# Fitting a helix and a strand to Killer protein

The site on Killer protein from Gammaproteobacteria poses a mixed chemical problem. A helix carrying both leucines and charged side chains lies beside a strand with exposed backbone groups, so a partner has to cover nonpolar surface while satisfying the polar atoms around it. The binder, a 94-residue miniprotein, approaches with its first helix, its first strand and the loop between them.

Target sequence: MSGIQAKHQRKLRMQLTAIDTAQEIDDINLPSFKLHHLKGNRDGIWSITVNGNWRITFEFIDGNAYILNYEDYH

Starting binder: MSREEIRRLAKKAFRVSKEYILRMADLSEKVDGSPPSIRVVYRVEDDGFIYALDLGDIKVDDEDVLRSVRRIEERFERKMREVKEEYEEIRRAQ

This is the structural model for those sequences.
């Protein structure tokens, strides 16, 4: 059971924990996360890549994360 | 309500949401090999606490899977209601 599912779940957990502990957006700026803000959005909408086309998007305002999307995007 | 109280409650709401996302992603991968899109909304502000779930198009015919989805949703609702109650207690004290 060391397949793709286990690695995906581990990275997803690691990323959500990083968001949990972050005090500022740069605390989430880890190389494998590919942190970036979404184009055309106003303030505070950020994206990190879980694997392939799957991403987590969230608002990050005054040290708080809000509105979590876990989605497959193209 | 203070910014520290707002941040603390937002952290609790985030942790409830994290558990939900992880459980739903794990369940969905076992069923069809692809997790569903998941949207969790919560806001903790001076004048209110709101939360909602929006789950992407999961078509489920398996009664065991459907039961698991409902349990995960019920757990999210129960835990988030606890956070909302803590919010209301703080509001009443101020």
């Amino acid at each position: 059971m060391s397949g793709i599912q286990a690695k995906h779940q581990r990275k997803l957990r690691m990323q959500l924990t990083a968001i949990d502990t972050a005090q500022e957006i740069d605390d989430i700026n880890l190389p494998s996360f590919k942190l970036h803000h979404l184009k055309g959005n106003r303030d505070g909408i950020w994206s990190i890549t879980v694997n392939g086309n799957w991403r987590i998007t969230f608002e990050f305002i005054d040290g708080n994360a809000y509105i979590l999307n876990y989605e497959d995007y193209h | 309500m203070s910014r520290e109280e707002i941040r603390r409650l937002a952290k609790k709401a985030f942790r409830v949401s994290k558990e939900y996302i992880l459980r739903m992603a794990d369940l969905s991968e076992k069923v069809d090999g692809s997790p569903p899109s998941i949207r969790v909304v919560y806001r903790v502000e001076d004048d209110g606490f709101i939360y909602a779930l929006d789950l992407g198009d999961i078509k489920v015919d398996d009664e065991d899977v459907l039961r698991s989805v409902r349990r995960i949703e019920e757990r999210f609702e129960r835990k988030m209601r606890e956070v909302k109650e803590e919010y209301e207690e703080i509001r009443r004290a101020q």

Structures and outcomes here are all computed rather than measured, with each edit's effect inferred from a model's assessment of the interface. Every step is compared with the parent sequence, the best design up to that point.

## The rim of the interface

Step 1 makes Arg15→Lys + Pro36→Phe, and predicted affinity decreases. In the binder's helix, Lys15 keeps the salt bridge to target Asp20 but gives up arginine's close packing. In the loop, Phe36 only grazes target Trp54. The binder also loses its contacts from Glu29 to target Gln5 and from Pro35 to Tyr70, plus Arg39's hydrogen bond to Asn69, though Ala25 now meets Tyr70. Removing a proline may unsettle the loop, but the two edits cannot be separated.

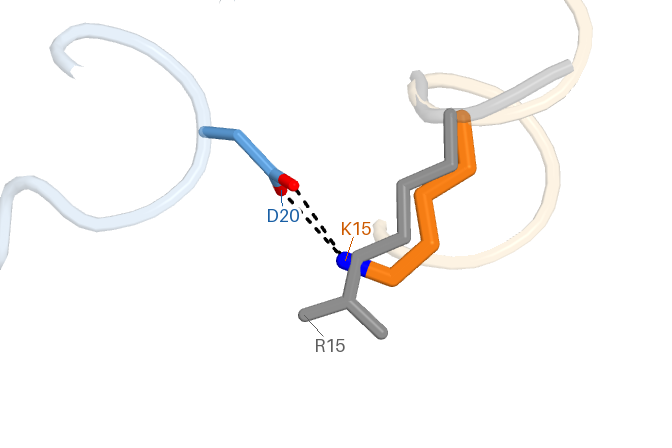
Arg15→Lys beside target Asp20, with the old side chain in gray, the new one in orange and target residues in blue. Throughout, dashed lines are the polar contacts of just the one model drawn; a bond that most other predictions lack is treated as absent in the text.

Step 2, Ala25→Pro + Arg39→Asn, compares unfavorably with the parent sequence in the prediction. Pro25 loses alanine's light touch on target Gln9, Leu12 and Tyr70. On the strand, the shorter Asn39 still lies against target Asn69 but no longer hydrogen-bonds to it. Proline lacks the amide hydrogen a helix needs, so distortion is plausible, though either edit could be responsible.

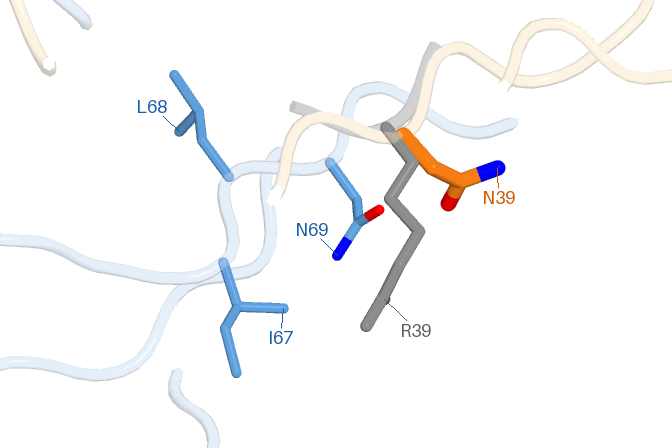
Arg39→Asn with target Ile67, Leu68 and Asn69.

With Ile6→Glu + Arg15→Gln in step 3, recognition of the target is expected to continue unaltered. Binder Ile6 only brushes target Asn64 and Tyr66, and glutamate makes no lasting contact. Neutral Gln15 gives up the salt bridge to target Asp20, which suggests that this exposed ion pair contributes little.

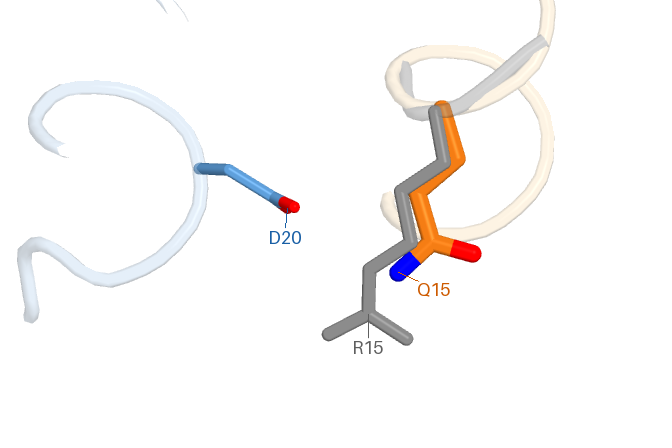
Arg15→Gln next to target Asp20.

## The loop and the strand

For step 4, Pro35→Ser, predicted affinity is essentially unchanged. The loop proline rests against the rings of target Trp54 and Tyr70, whereas serine keeps only Trp54. Binder Arg39's hydrogen bond to target Asn69 disappears too, and the backbone of Arg7 gains one to Asn64. Neither lost contact seems essential.

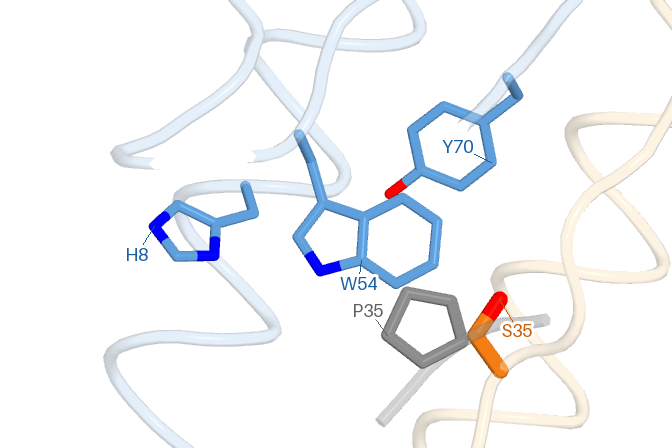
Pro35→Ser among target His8, Trp54 and Tyr70.

If the binder acquires Arg43→Tyr, as in step 5, the modelled complex is far less stable. This strand arginine forms a salt bridge with target Glu59 and lies along Ile67, and tyrosine holds on to neither. Arginine offers a flexible hydrocarbon stem ending in a positive charge, a combination that a rigid, neutral ring presumably cannot replace.

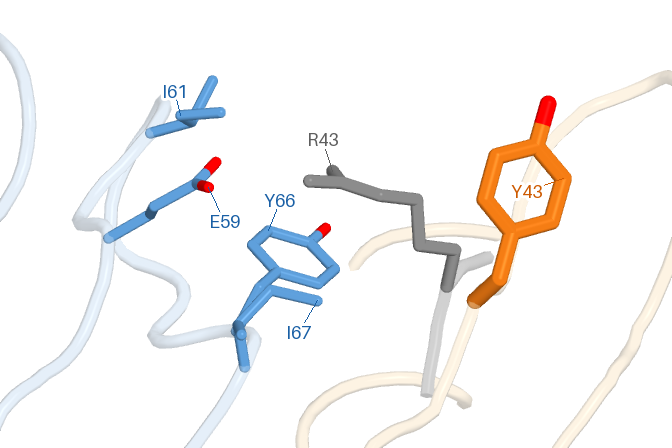
Arg43→Tyr with target Glu59, Ile61, Tyr66 and Ile67.

The Pro35→Val edit of step 6 spares predicted affinity. Valine keeps the contact with target Tyr70 and releases Trp54, the reverse of serine. Touching either ring appears to be enough.

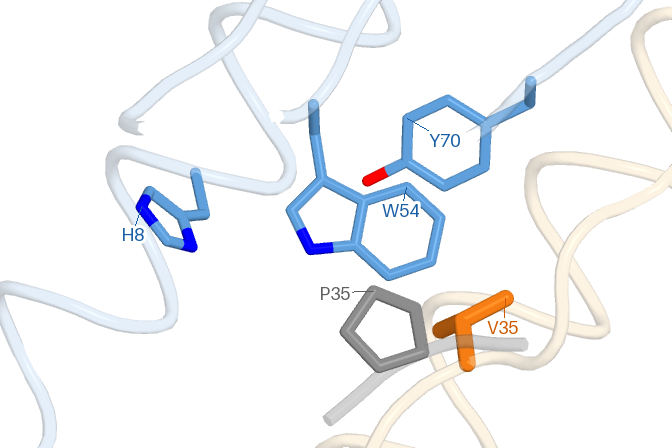
Pro35→Val near target His8, Trp54 and Tyr70.

As a result of Arg43→Ile in step 7, predicted affinity falls sharply. The binder can no longer be placed reliably, so there are no new contacts to interpret. Isoleucine might seem a fair partner for target Ile67, but like tyrosine it cannot pair with Glu59. The two results suggest that charge, reach or both matter here.

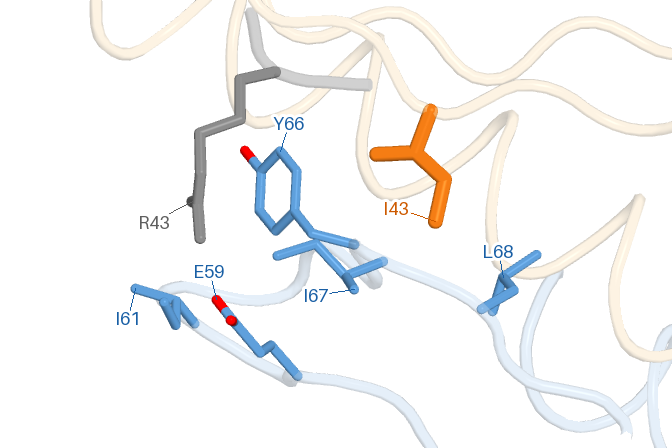
Arg43→Ile laid onto the parent's pose, with target Glu59, Ile61, Tyr66, Ile67 and Leu68.

## The helix face and the adjoining loop

Step 8, Lys18→Arg, comes out level with the parent sequence in the prediction. Both residues extend from the binder's helix, lie against target Leu16 and hydrogen-bond to Thr17. One long, positively charged side chain apparently does the same job as the other.

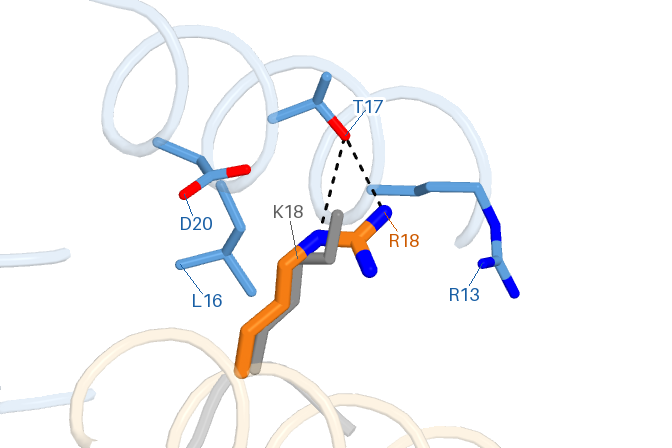
Lys18→Arg with target Arg13, Leu16, Thr17 and Asp20.

Under Pro35→Thr + Ser37→His in step 9, recognition should remain much as it is, according to the model. Thr35 touches both target Trp54 and Tyr70, as proline does. At the start of the binder's strand, His37 trades serine's glancing contacts for firmer packing against target Glu71, with no evident net benefit.

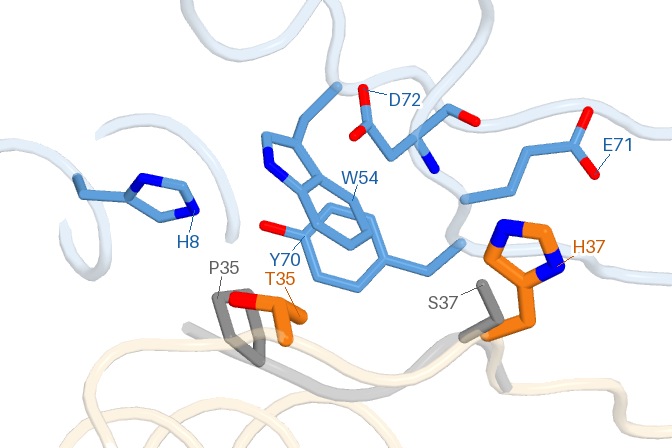
Pro35→Thr + Ser37→His with target His8, Trp54, Tyr70, Glu71 and Asp72.

For step 10, Ile21→Val + Glu29→Leu, predicted affinity is severely compromised, and the model finds no dependable arrangement of the complex. In the parent, binder Ile21 sits against target Leu16, Leu68 and Tyr70, while Glu29, further along the helix, meets Gln5. Valine could underfill the nonpolar patch, and leucine could be a poor match for a polar neighbor, but neither edit is tested alone.

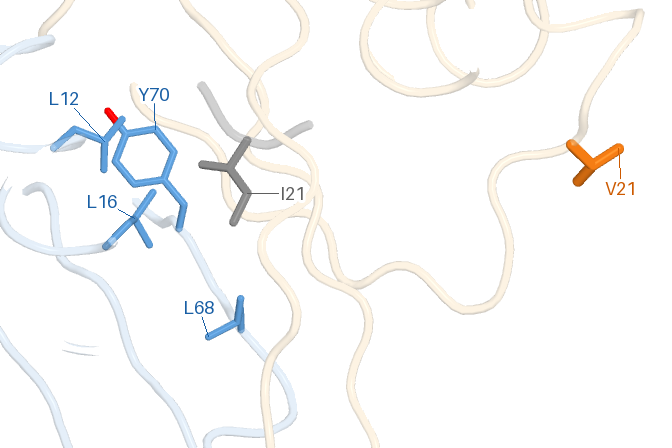
Ile21→Val laid onto the parent's pose, with target Leu12, Leu16, Leu68 and Tyr70.

Given Leu22→Asn in step 11, the modelled complex is about as stable as before. The binder's leucine covers target Leu12, Arg13 and Leu16, and asparagine retains only Arg13. Meanwhile binder Asp26 gains a salt bridge to that arginine, which may offset the lost nonpolar contact.

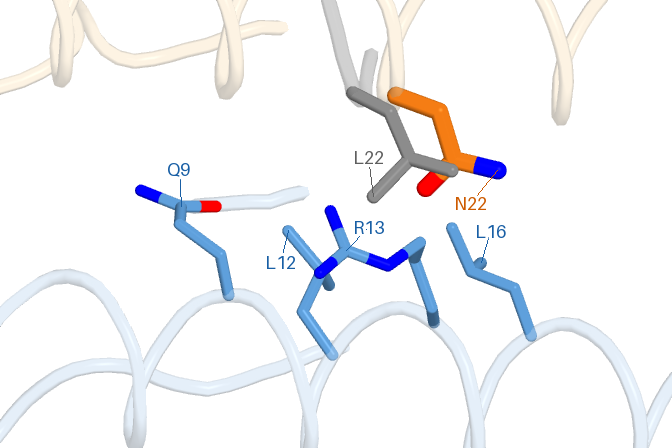
Leu22→Asn with target Gln9, Leu12, Arg13 and Leu16.

In step 12, Phe14→Ile greatly weakens predicted binding. The phenyl ring projects from the binder's helix to meet Leu16, Ile19 and Asp20 on the target's helix and Ala65 and Leu68 on its strand. Isoleucine reaches only Asp20 and Ala65, abandoning the large aliphatic partners. Hydrophobicity alone seems insufficient, and the pocket probably needs the ring's size and shape.

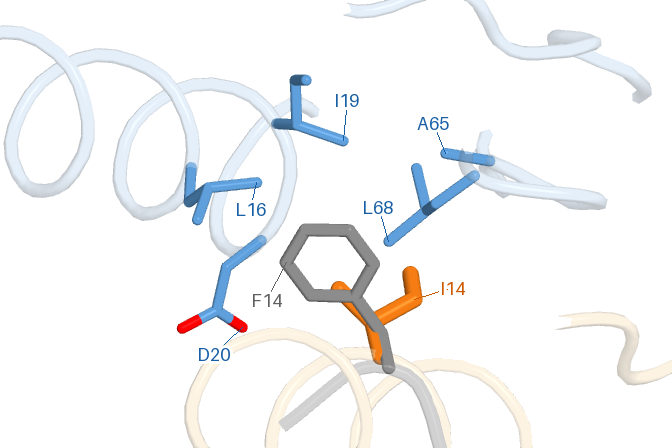
Phe14→Ile among target Leu16, Ile19, Asp20, Ala65 and Leu68.

After Lys18→Met in step 13, computed affinity holds. Methionine lies against target Leu16 and Thr17 without lysine's hydrogen bond, while binder Arg7 picks up one to the backbone of target Asp62. Since lysine, arginine and methionine fare alike, a long side chain covering Leu16 looks more relevant than the charge.

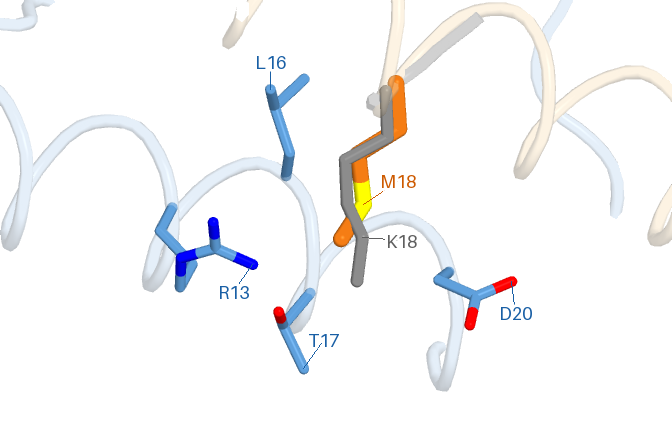
Lys18→Met beside target Arg13, Leu16, Thr17 and Asp20.

## The helix near target Gln9

Step 14, Ala25→Ser, outperforms the parent sequence in the prediction. Alanine only skims target Gln9, Leu12 and Tyr70, whereas serine's hydroxyl hydrogen-bonds to Gln9. That likely helps by adding a polar interaction with very little extra bulk. Elsewhere, binder Ile21 gains contact with target Leu12, and Lys11 and the backbone of Arg7 hydrogen-bond to Asn64, although the Arg7 bond also appears in steps that make no difference. Ser25 is carried forward in the new parent sequence.

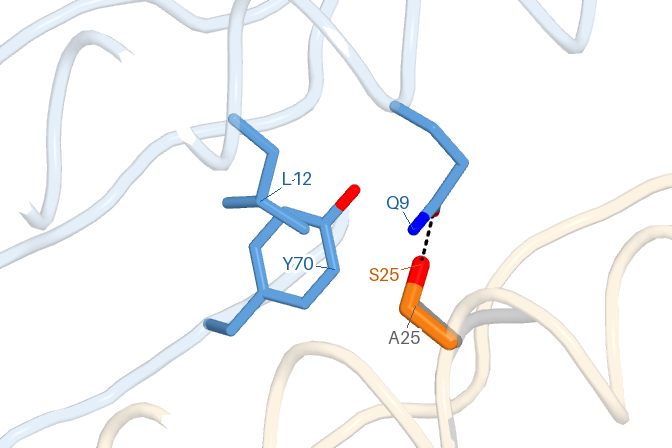
Ala25→Ser with target Gln9, Leu12 and Tyr70.

With Asp26→Glu + Ser34→Lys in step 15, recognition is predicted to improve. Glu26 in the helix only brushes target Gln9, as aspartate does, and loop position 34 makes no persistent contact before or after. Binder Val40 takes up packing against target Leu68 as Ile21 lets go of it. These contacts do not explain the gain. Glutamate generally suits a helix better than aspartate, but neither edit can be credited individually. Both join Ser25 in the parent sequence.

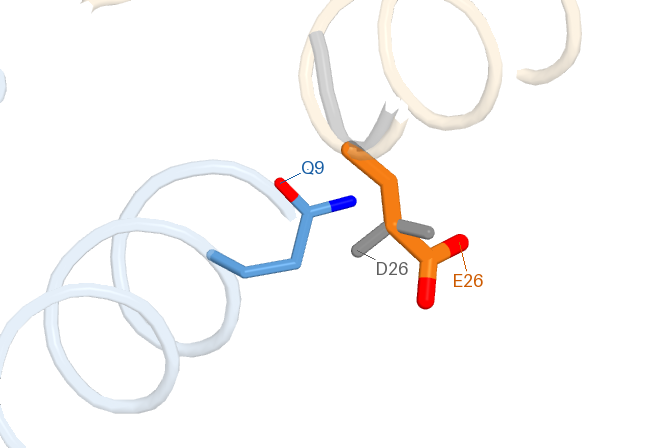
Asp26→Glu next to target Gln9.

## Where helix and strand work together

For step 16, Lys18→Arg + Tyr42→Val, predicted affinity is heavily compromised. Arg18 keeps the parent lysine's contacts with target Leu16 and Thr17, along with the salt bridge it now makes to Asp20. On the binder's strand, Tyr42 hydrogen-bonds to the backbone of target Ala65 and rests against Tyr66, whereas valine loses the bond and only grazes Tyr66 and Ile67. Lys18→Arg alone is neutral in step 8, albeit on an earlier parent, so the loss of the tyrosine is the likelier cause. Neither edit is kept.

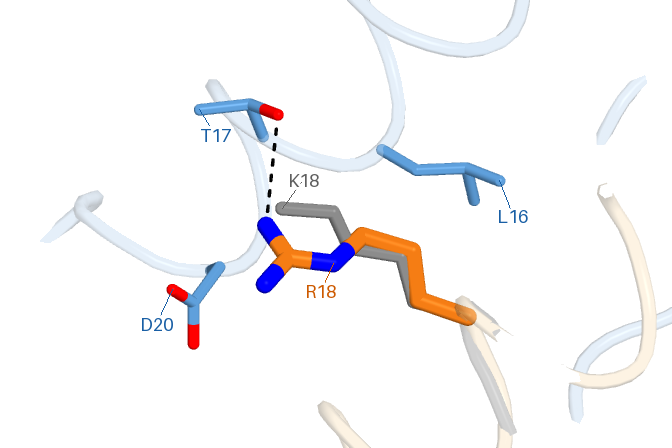
Lys18→Arg with target Leu16, Thr17 and Asp20.

Should the binder take on Leu22→Ile + Val40→Asn, as in step 17, the modelled complex is less stable. Ile22 keeps target Arg13 and Leu16 but loses Leu12 and a backbone hydrogen bond to Gln9. Asn40 preserves the backbone pairing with target Leu68 and adds a hydrogen bond to Asn69, yet loses valine's packing against Leu68. Other contacts shift too, with binder Phe14 parting from target Leu16. A polar amide may suit this nonpolar spot poorly, and isoleucine's branching may disturb the helix, but their effects are entangled. The parent sequence stands.

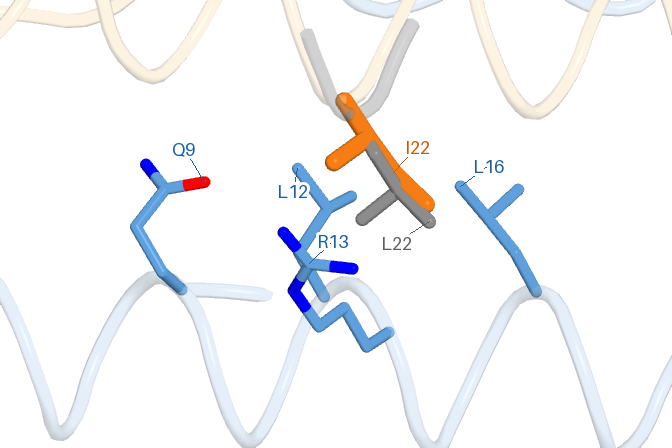
Leu22→Ile with target Gln9, Leu12, Arg13 and Leu16.

## What the target asks of a binder

The best design is the one from step 15, carrying Ala25→Ser + Asp26→Glu + Ser34→Lys. Its interface is modelled with confidence, and it is predicted to bind far better than the starting design.

Final binder: MSREEIRRLAKKAFRVSKEYILRMSELSEKVDGKPPSIRVVYRVEDDGFIYALDLGDIKVDDEDVLRSVRRIEERFERKMREVKEEYEEIRRAQ

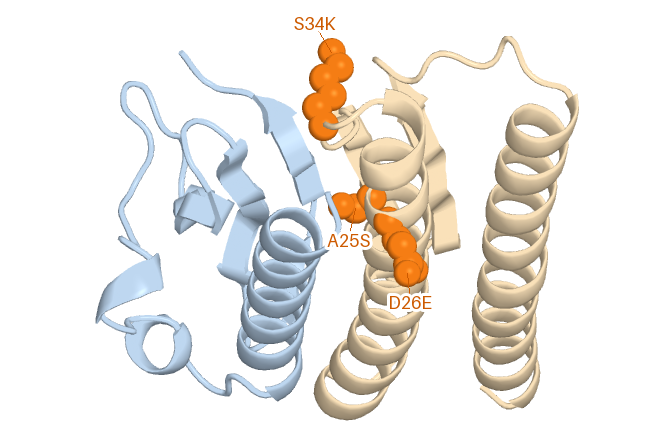
The final complex, with the target in pale blue, the binder in pale orange and side chains that differ from the start as orange spheres.

The predictions favor a large aromatic side chain at binder position 14, filling the pocket lined by target Leu16, Ile19 and Leu68. They favor a strand that pairs with target Tyr70 and Leu68 through the backbones of Ile38 and Val40, followed by Tyr42, which offers both a ring and a hydrogen bond. Arginine is preferred at position 43, near target Glu59, although its salt bridge is not among the final model's persistent contacts. A small hydroxyl at position 25 suits target Gln9, and Glu26 and Lys34 are favored as a pair. Keeping Ile21, Glu29 and Val40 is prudent, though the evidence comes only from paired edits.

There is more latitude at binder position 18, where the long side chains tried are interchangeable, and at position 35, which accepts several small ones. Positions 6, 15, 22 and 37 also each tolerate a substitution. The predictions argue against shrinking Phe14 or replacing Arg43 with a neutral hydrophobic residue, and, more tentatively, against shrinking Tyr42 or putting proline in the binding helix.